# Nanobody designs against a bacterial HTH arsR-type domain-containing protein

Target, an HTH arsR-type domain-containing protein: MSLVSDDQLERAASIFRAAGDVSRLKLLHRLSDGEWCVTELAEAAGVGLSTVSQQLRLLRAERIVARRRAGKHIFYSLADAHVSDLIHSAIEHAAEPHSHDRHDDTDGA

Starting nanobody, numbered sequentially like the target: DVQLQESGGGLVQAGGSLRLSCAASGSVSDFVSMGWWRQAPGKEREFVARIILSSTPQLADSVKGRFTISIDSAENTLALQMNRLKPEDTAVYYCFAALERMYWGQGTQVTVSS

All structures and effects described here come from computer predictions, not measurements.

## The CDR loops and the target's strands

The first design, V32Y+Q58M+L99N, was predicted to bind much more weakly than its parent, the starting nanobody. In CDR1, Y32 kept valine's packing on target H73 and F75 but lost target C37. In CDR2, M58 exchanged a hydrogen bond to the target's D33 backbone for packing, while N99 in CDR3 kept a backbone hydrogen bond to target T39. Either lost contact could have mattered.

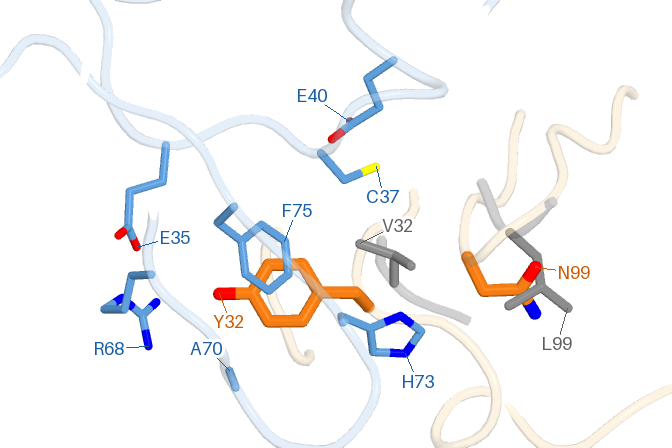
V32Y and L99N near target C37, H73 and F75, with old side chains gray, new ones orange and target residues blue. Throughout, dashed lines are the polar contacts of just the one model drawn; the description keeps to bonds found in a majority of the models.

With S33W+L53M+R101Y, computed binding fell steeply, and no reliable pose emerged. In the parent, binder S33 had hydrogen-bonded to target E40, L53 had packed on target H73 and F75, and R101 had only grazed target T39. Tryptophan may have been too bulky for the serine's place.

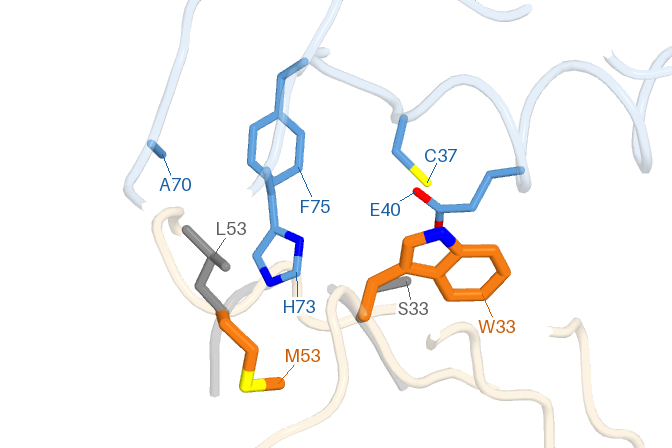
S33W and L53M laid onto the parent's pose, near target E40, H73 and F75.

I52L+L53R+E100K was also predicted to bind far more weakly, with its placement uncertain. It altered both CDR2 side chains that had rested on target F75 and reversed a charge at the edge of CDR3. The cost could not be assigned to any one mutation.

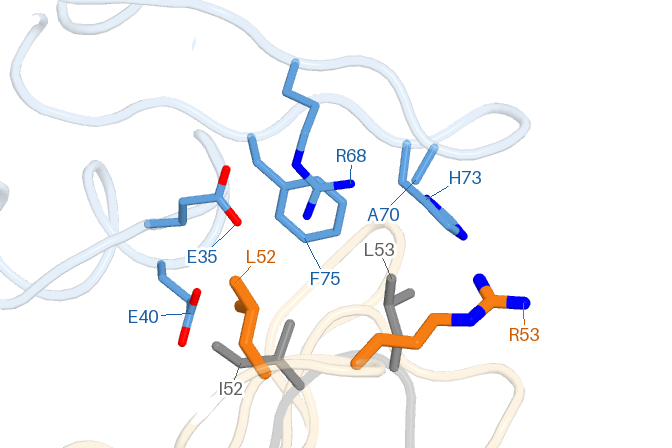
I52L and L53R near target H73 and F75.

Computed binding dropped sharply for D30Y+S33K+L53F, again without a dependable pose. Binder D30 had only brushed target H73, and the other mutations enlarged side chains contacting target E40 and the H73/F75 pair. Offering E40 a positive charge was not enough in this combination.

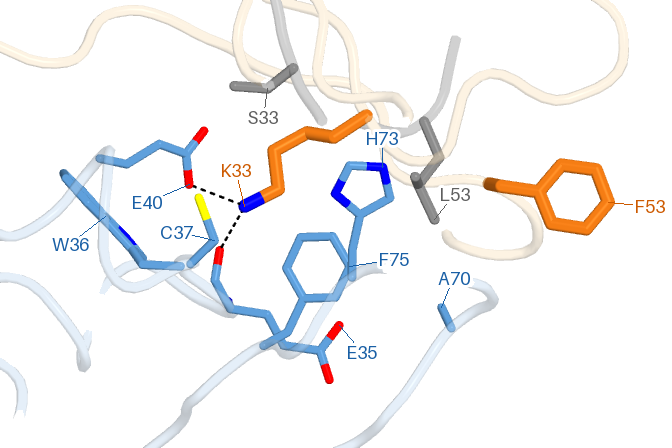
S33K and L53F near target E40, H73 and F75.

V32N was predicted to bind more tightly and became the parent. Like valine, asparagine packed on target C37 and F75, but its amide also hydrogen-bonded to target H73. Binder D30 gained a salt bridge to target K72, although binder F47 and L53 lost packing. Adding a polar group with little extra bulk probably suited this site.

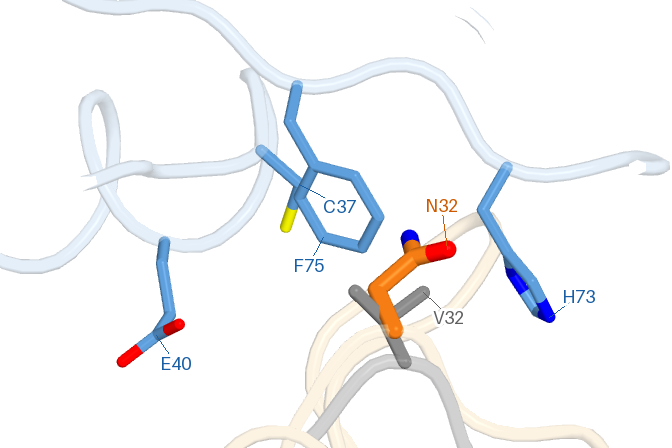
V32N among target C37, E40, H73 and F75.

N32Y+R50Y+M102L sent computed binding far down and left the pose unresolved. It removed the new asparagine, the methionine lying on target T39, E40 and E43, and the CDR2 arginine. That R50 had formed a salt bridge with target E40, hydrogen-bonded to the E35 backbone and packed on W36, a combination tyrosine would struggle to supply.

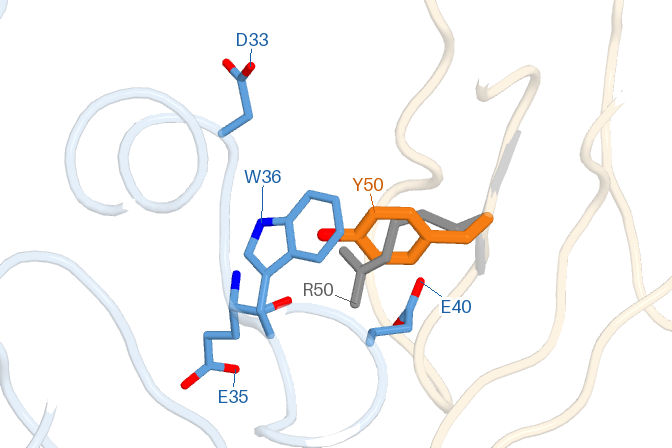
R50Y laid onto the parent's pose, near target E35, W36 and E40.

## The target's helix and its neighboring loops

R101K left computed binding about the same and was not kept. Both side chains were positive and hardly reached target T39, so little changed at the interface.

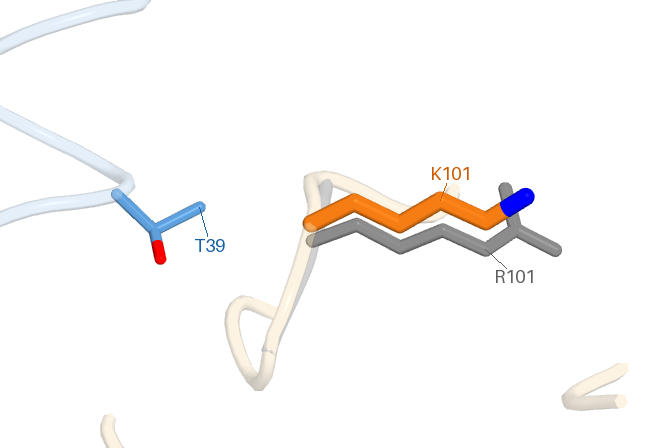
R101K beside target T39.

N32W was predicted to bind much more weakly. Tryptophan packed on target C37, T39 and H73, but asparagine's hydrogen bond to H73 and its contact with F75 were gone. A new backbone hydrogen bond from binder F31 to target H73 did not compensate, suggesting that the ring was too large to fit well.

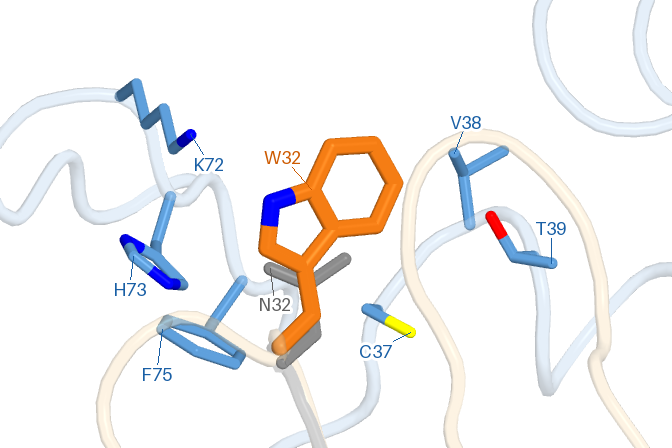
N32W near target C37, T39, H73 and F75.

Computed binding went down with M102N. Methionine had stretched across target T39, E40 and E43, whereas asparagine engaged only T39, albeit with hydrogen bonds. The binder also lost its L99 backbone bond to target T39 and its D30 salt bridge to target K72. Covering this helix seemed more valuable than adding local polar contacts.

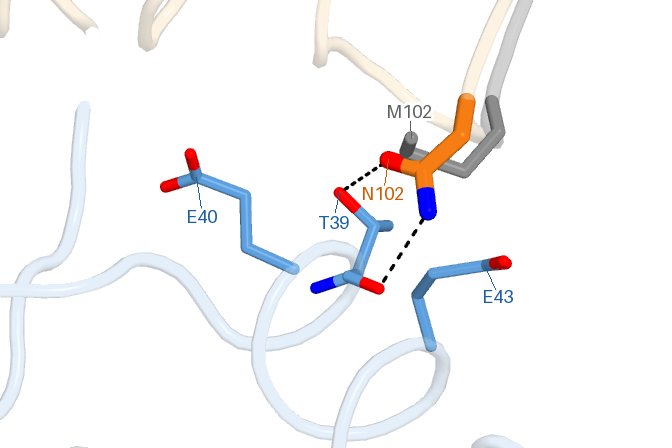
M102N against target T39, E40 and E43.

Q58R lowered computed binding too. Arginine kept the hydrogen bond to the target's D33 backbone and added packing on W36, but formed no salt bridge with D33. Binder R50 and F96 lost packing on target E40, so the longer side chain may have disturbed the fit nearby.

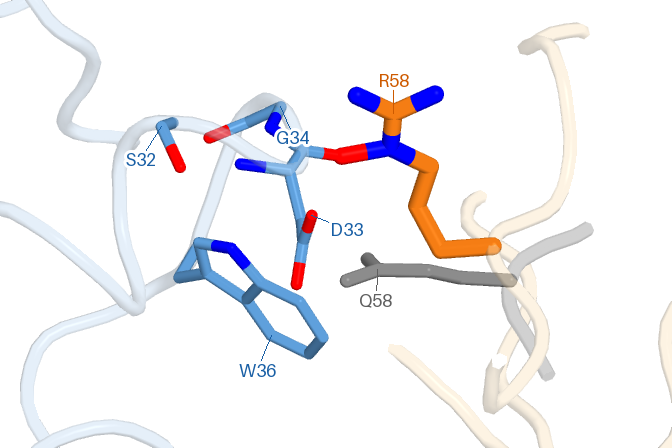
Q58R beside target D33, G34 and W36.

## CDR1 and CDR2 around target H73 and F75

F31S raised computed binding and was carried forward. Neither side chain did more than graze target H73, so direct contacts did not explain the gain. Binder L53 regained target H73 and F75, and F47 regained target W36, while Q58 and F96 lost some packing. Removing the ring may have let the loops settle differently.

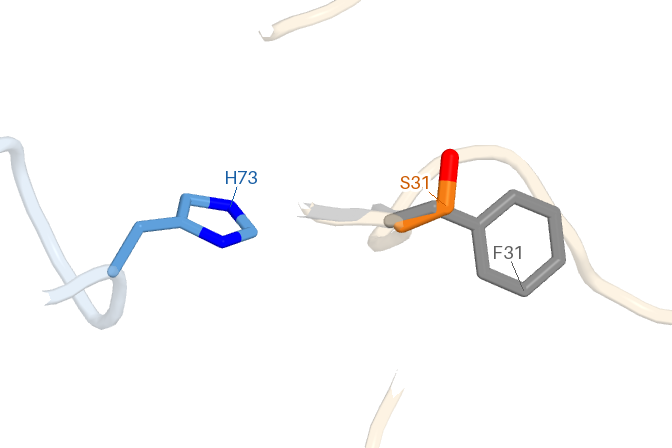
F31S near target H73.

L53Y was predicted to bind more weakly than this new parent. Tyrosine packed on target H73 and F75 just as leucine had, leaving no lost contact to explain the result. The rigid ring may simply have fitted less well.

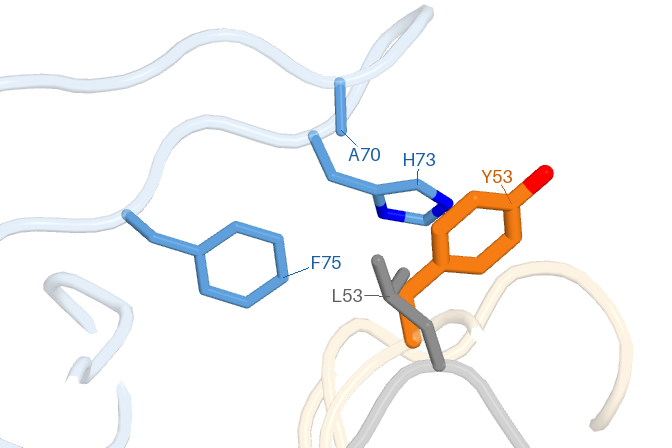
L53Y near target A70, H73 and F75.

For R50I+I52T+L99R, computed binding fell a long way and no trustworthy pose was found. Isoleucine could not reproduce R50's polar bonds to target E35 and E40, and threonine offered target F75 less nonpolar surface. L99 had bonded to target T39 through its backbone, making that mutation harder to interpret.

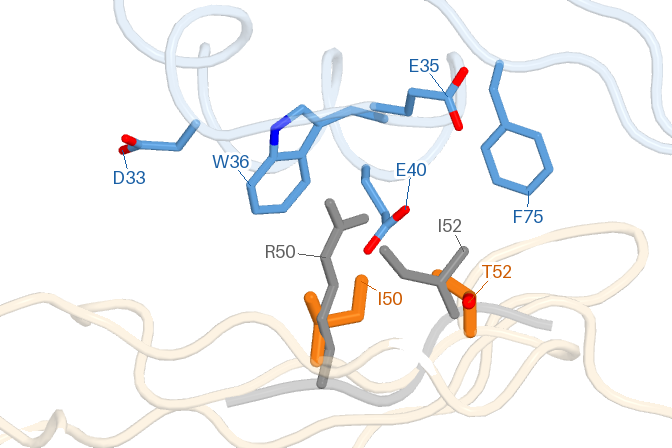
R50I and I52T laid onto the parent's pose, near target E35, W36, E40 and F75.

L53N reduced computed binding. Asparagine still touched target F75 but no longer packed on H73. Together with the tyrosine result, this suggested that the two target rings preferred a medium-sized aliphatic partner.

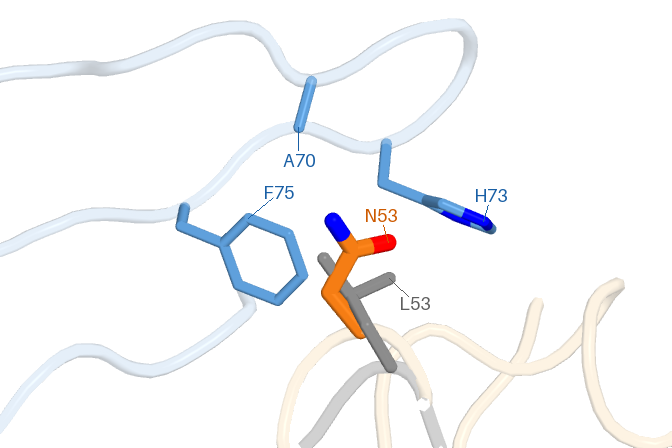
L53N near target A70, H73 and F75.

## The acidic patches at target D33, E40 and E43

S55K+Q58H+M102F was predicted to bind more tightly and became the parent. Position 55 made no consistent contact before or after. H58 hydrogen-bonded to target D33 itself, where glutamine had bonded to its backbone, and packed on D33 and W36. F102 gave up target T39 but still covered E40 and E43. In the binder's framework, W37 gained packing on target R30 and W104 a hydrogen bond to target E43. These contacts plausibly helped, but no mutation could be credited alone.

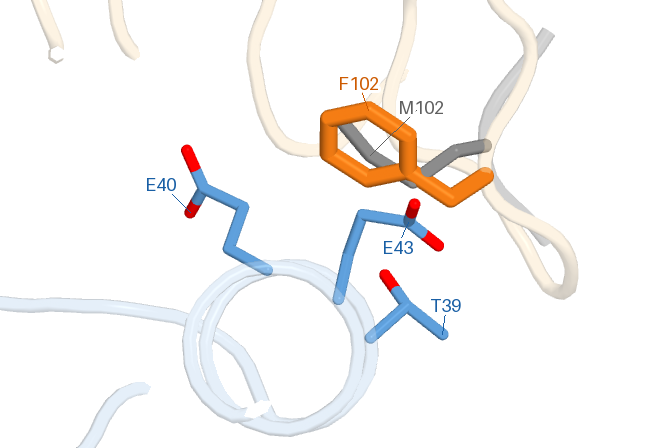
M102F near target T39, E40 and E43.

Computed binding went down sharply with N32V+E100D+F102I. Valine gave up the hydrogen bond to target H73, reversing an earlier favorable mutation. Position 100 stayed peripheral, and I102 packed on target T39, E40 and E43. Binder D61 also came close to target D33, possibly adding repulsion.

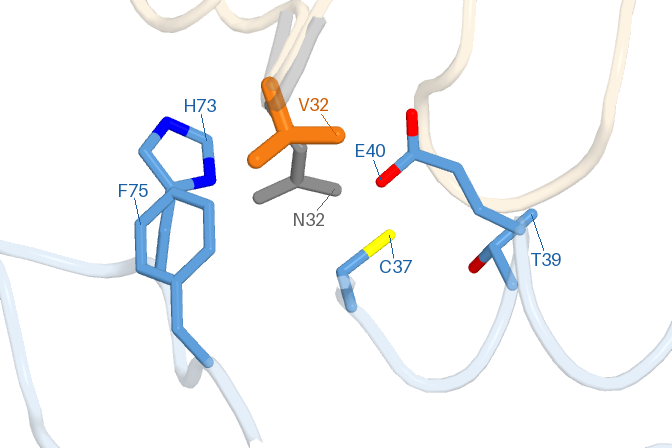
N32V among target C37, H73 and F75.

R50H+L99E+F102G was predicted to bind far more weakly. H50 hydrogen-bonded to target E40 but lost arginine's salt bridge there and its bond to the E35 backbone. Glycine left target E40 and E43 without F102's packing, while E99 retained the backbone bond to target T39. The binder also lost its salt bridge to target K72, though its K64 gained one to target D33. Several losses probably added up.

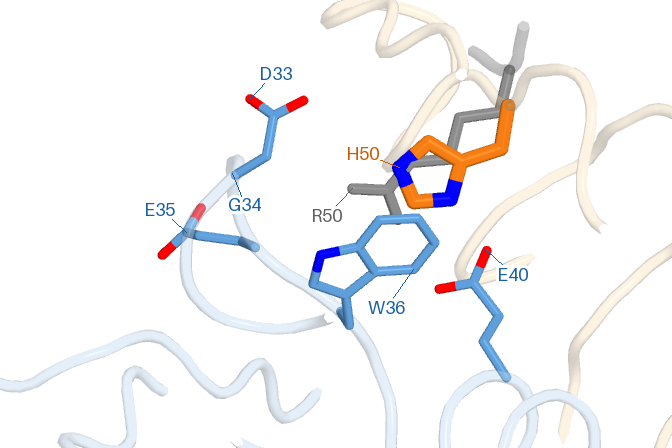
R50H near target E35, W36 and E40.

F96K alone caused a large drop in computed binding, with no convincing pose. This CDR3 phenylalanine had made only marginal contact with target E40, so the contacts did not explain the drop. It may have supported the binder's own loop structure in a way a charged side chain could not.

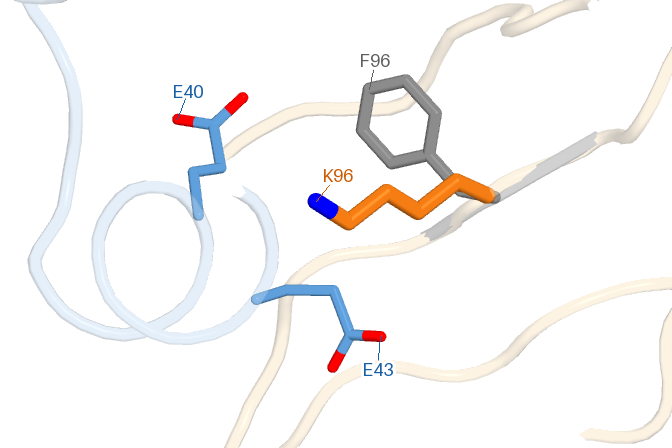
F96K laid onto the parent's pose, near target E40 and E43.

H58N lowered computed binding. Histidine had hydrogen-bonded to target D33 and packed on D33 and W36, whereas asparagine scarcely reached either. Since the longer arginine had also lost ground against glutamine, intermediate reach appeared to suit this position.

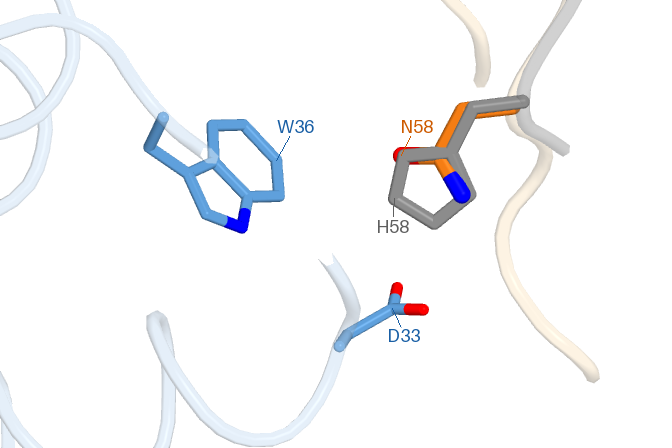
H58N beside target D33 and W36.

## What the target wants from a binder

The best design carried F31S+V32N+S55K+Q58H+M102F. It was predicted to bind much more tightly than the starting nanobody, with a confidently modelled interface.

Its sequence: DVQLQESGGGLVQAGGSLRLSCAASGSVSDSNSMGWWRQAPGKEREFVARIILSKTPHLADSVKGRFTISIDSAENTLALQMNRLKPEDTAVYYCFAALERFYWGQGTQVTVSS

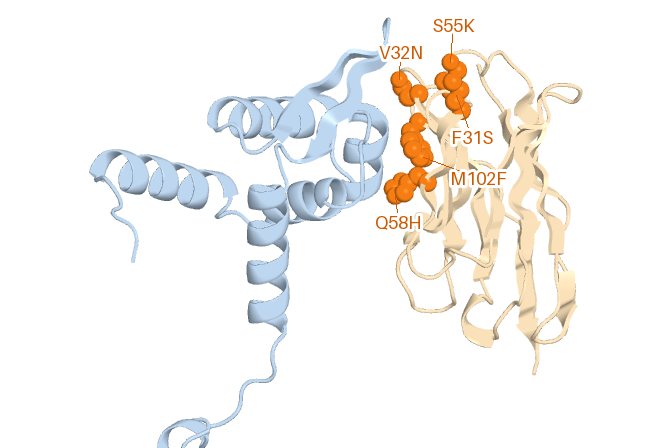
The final complex, with the target pale blue, the binder pale orange and side chains that differ from the start as orange spheres.

At target C37, H73 and F75, the predictions favored a small polar residue at binder position 32, with asparagine both packing and hydrogen-bonding. They preferred serine to phenylalanine at 31, and leucine to tyrosine or asparagine at 53. Binder I52 added packing on target F75, and binder D30 paired with target K72.

Target E40 sat at the center of the modelled interface, held by a hydrogen bond from binder S33 and a salt bridge from R50, which also reached target E35 and W36. Every design replacing either binder residue had much weaker computed binding, though always alongside other mutations. Nearby, histidine at binder position 58 had the reach and polarity to engage target D33 and W36.

Along the target's E40 and E43 helix, the predictions favored a large hydrophobic side chain, methionine or phenylalanine, at binder position 102. It was supported by binder W104 on target E43 and the L99 backbone on target T39. The predictions argued against bulky rings at binder position 32, a short polar residue at 102, and positive charges placed at 58 or 96 merely because an acidic target residue lay close by.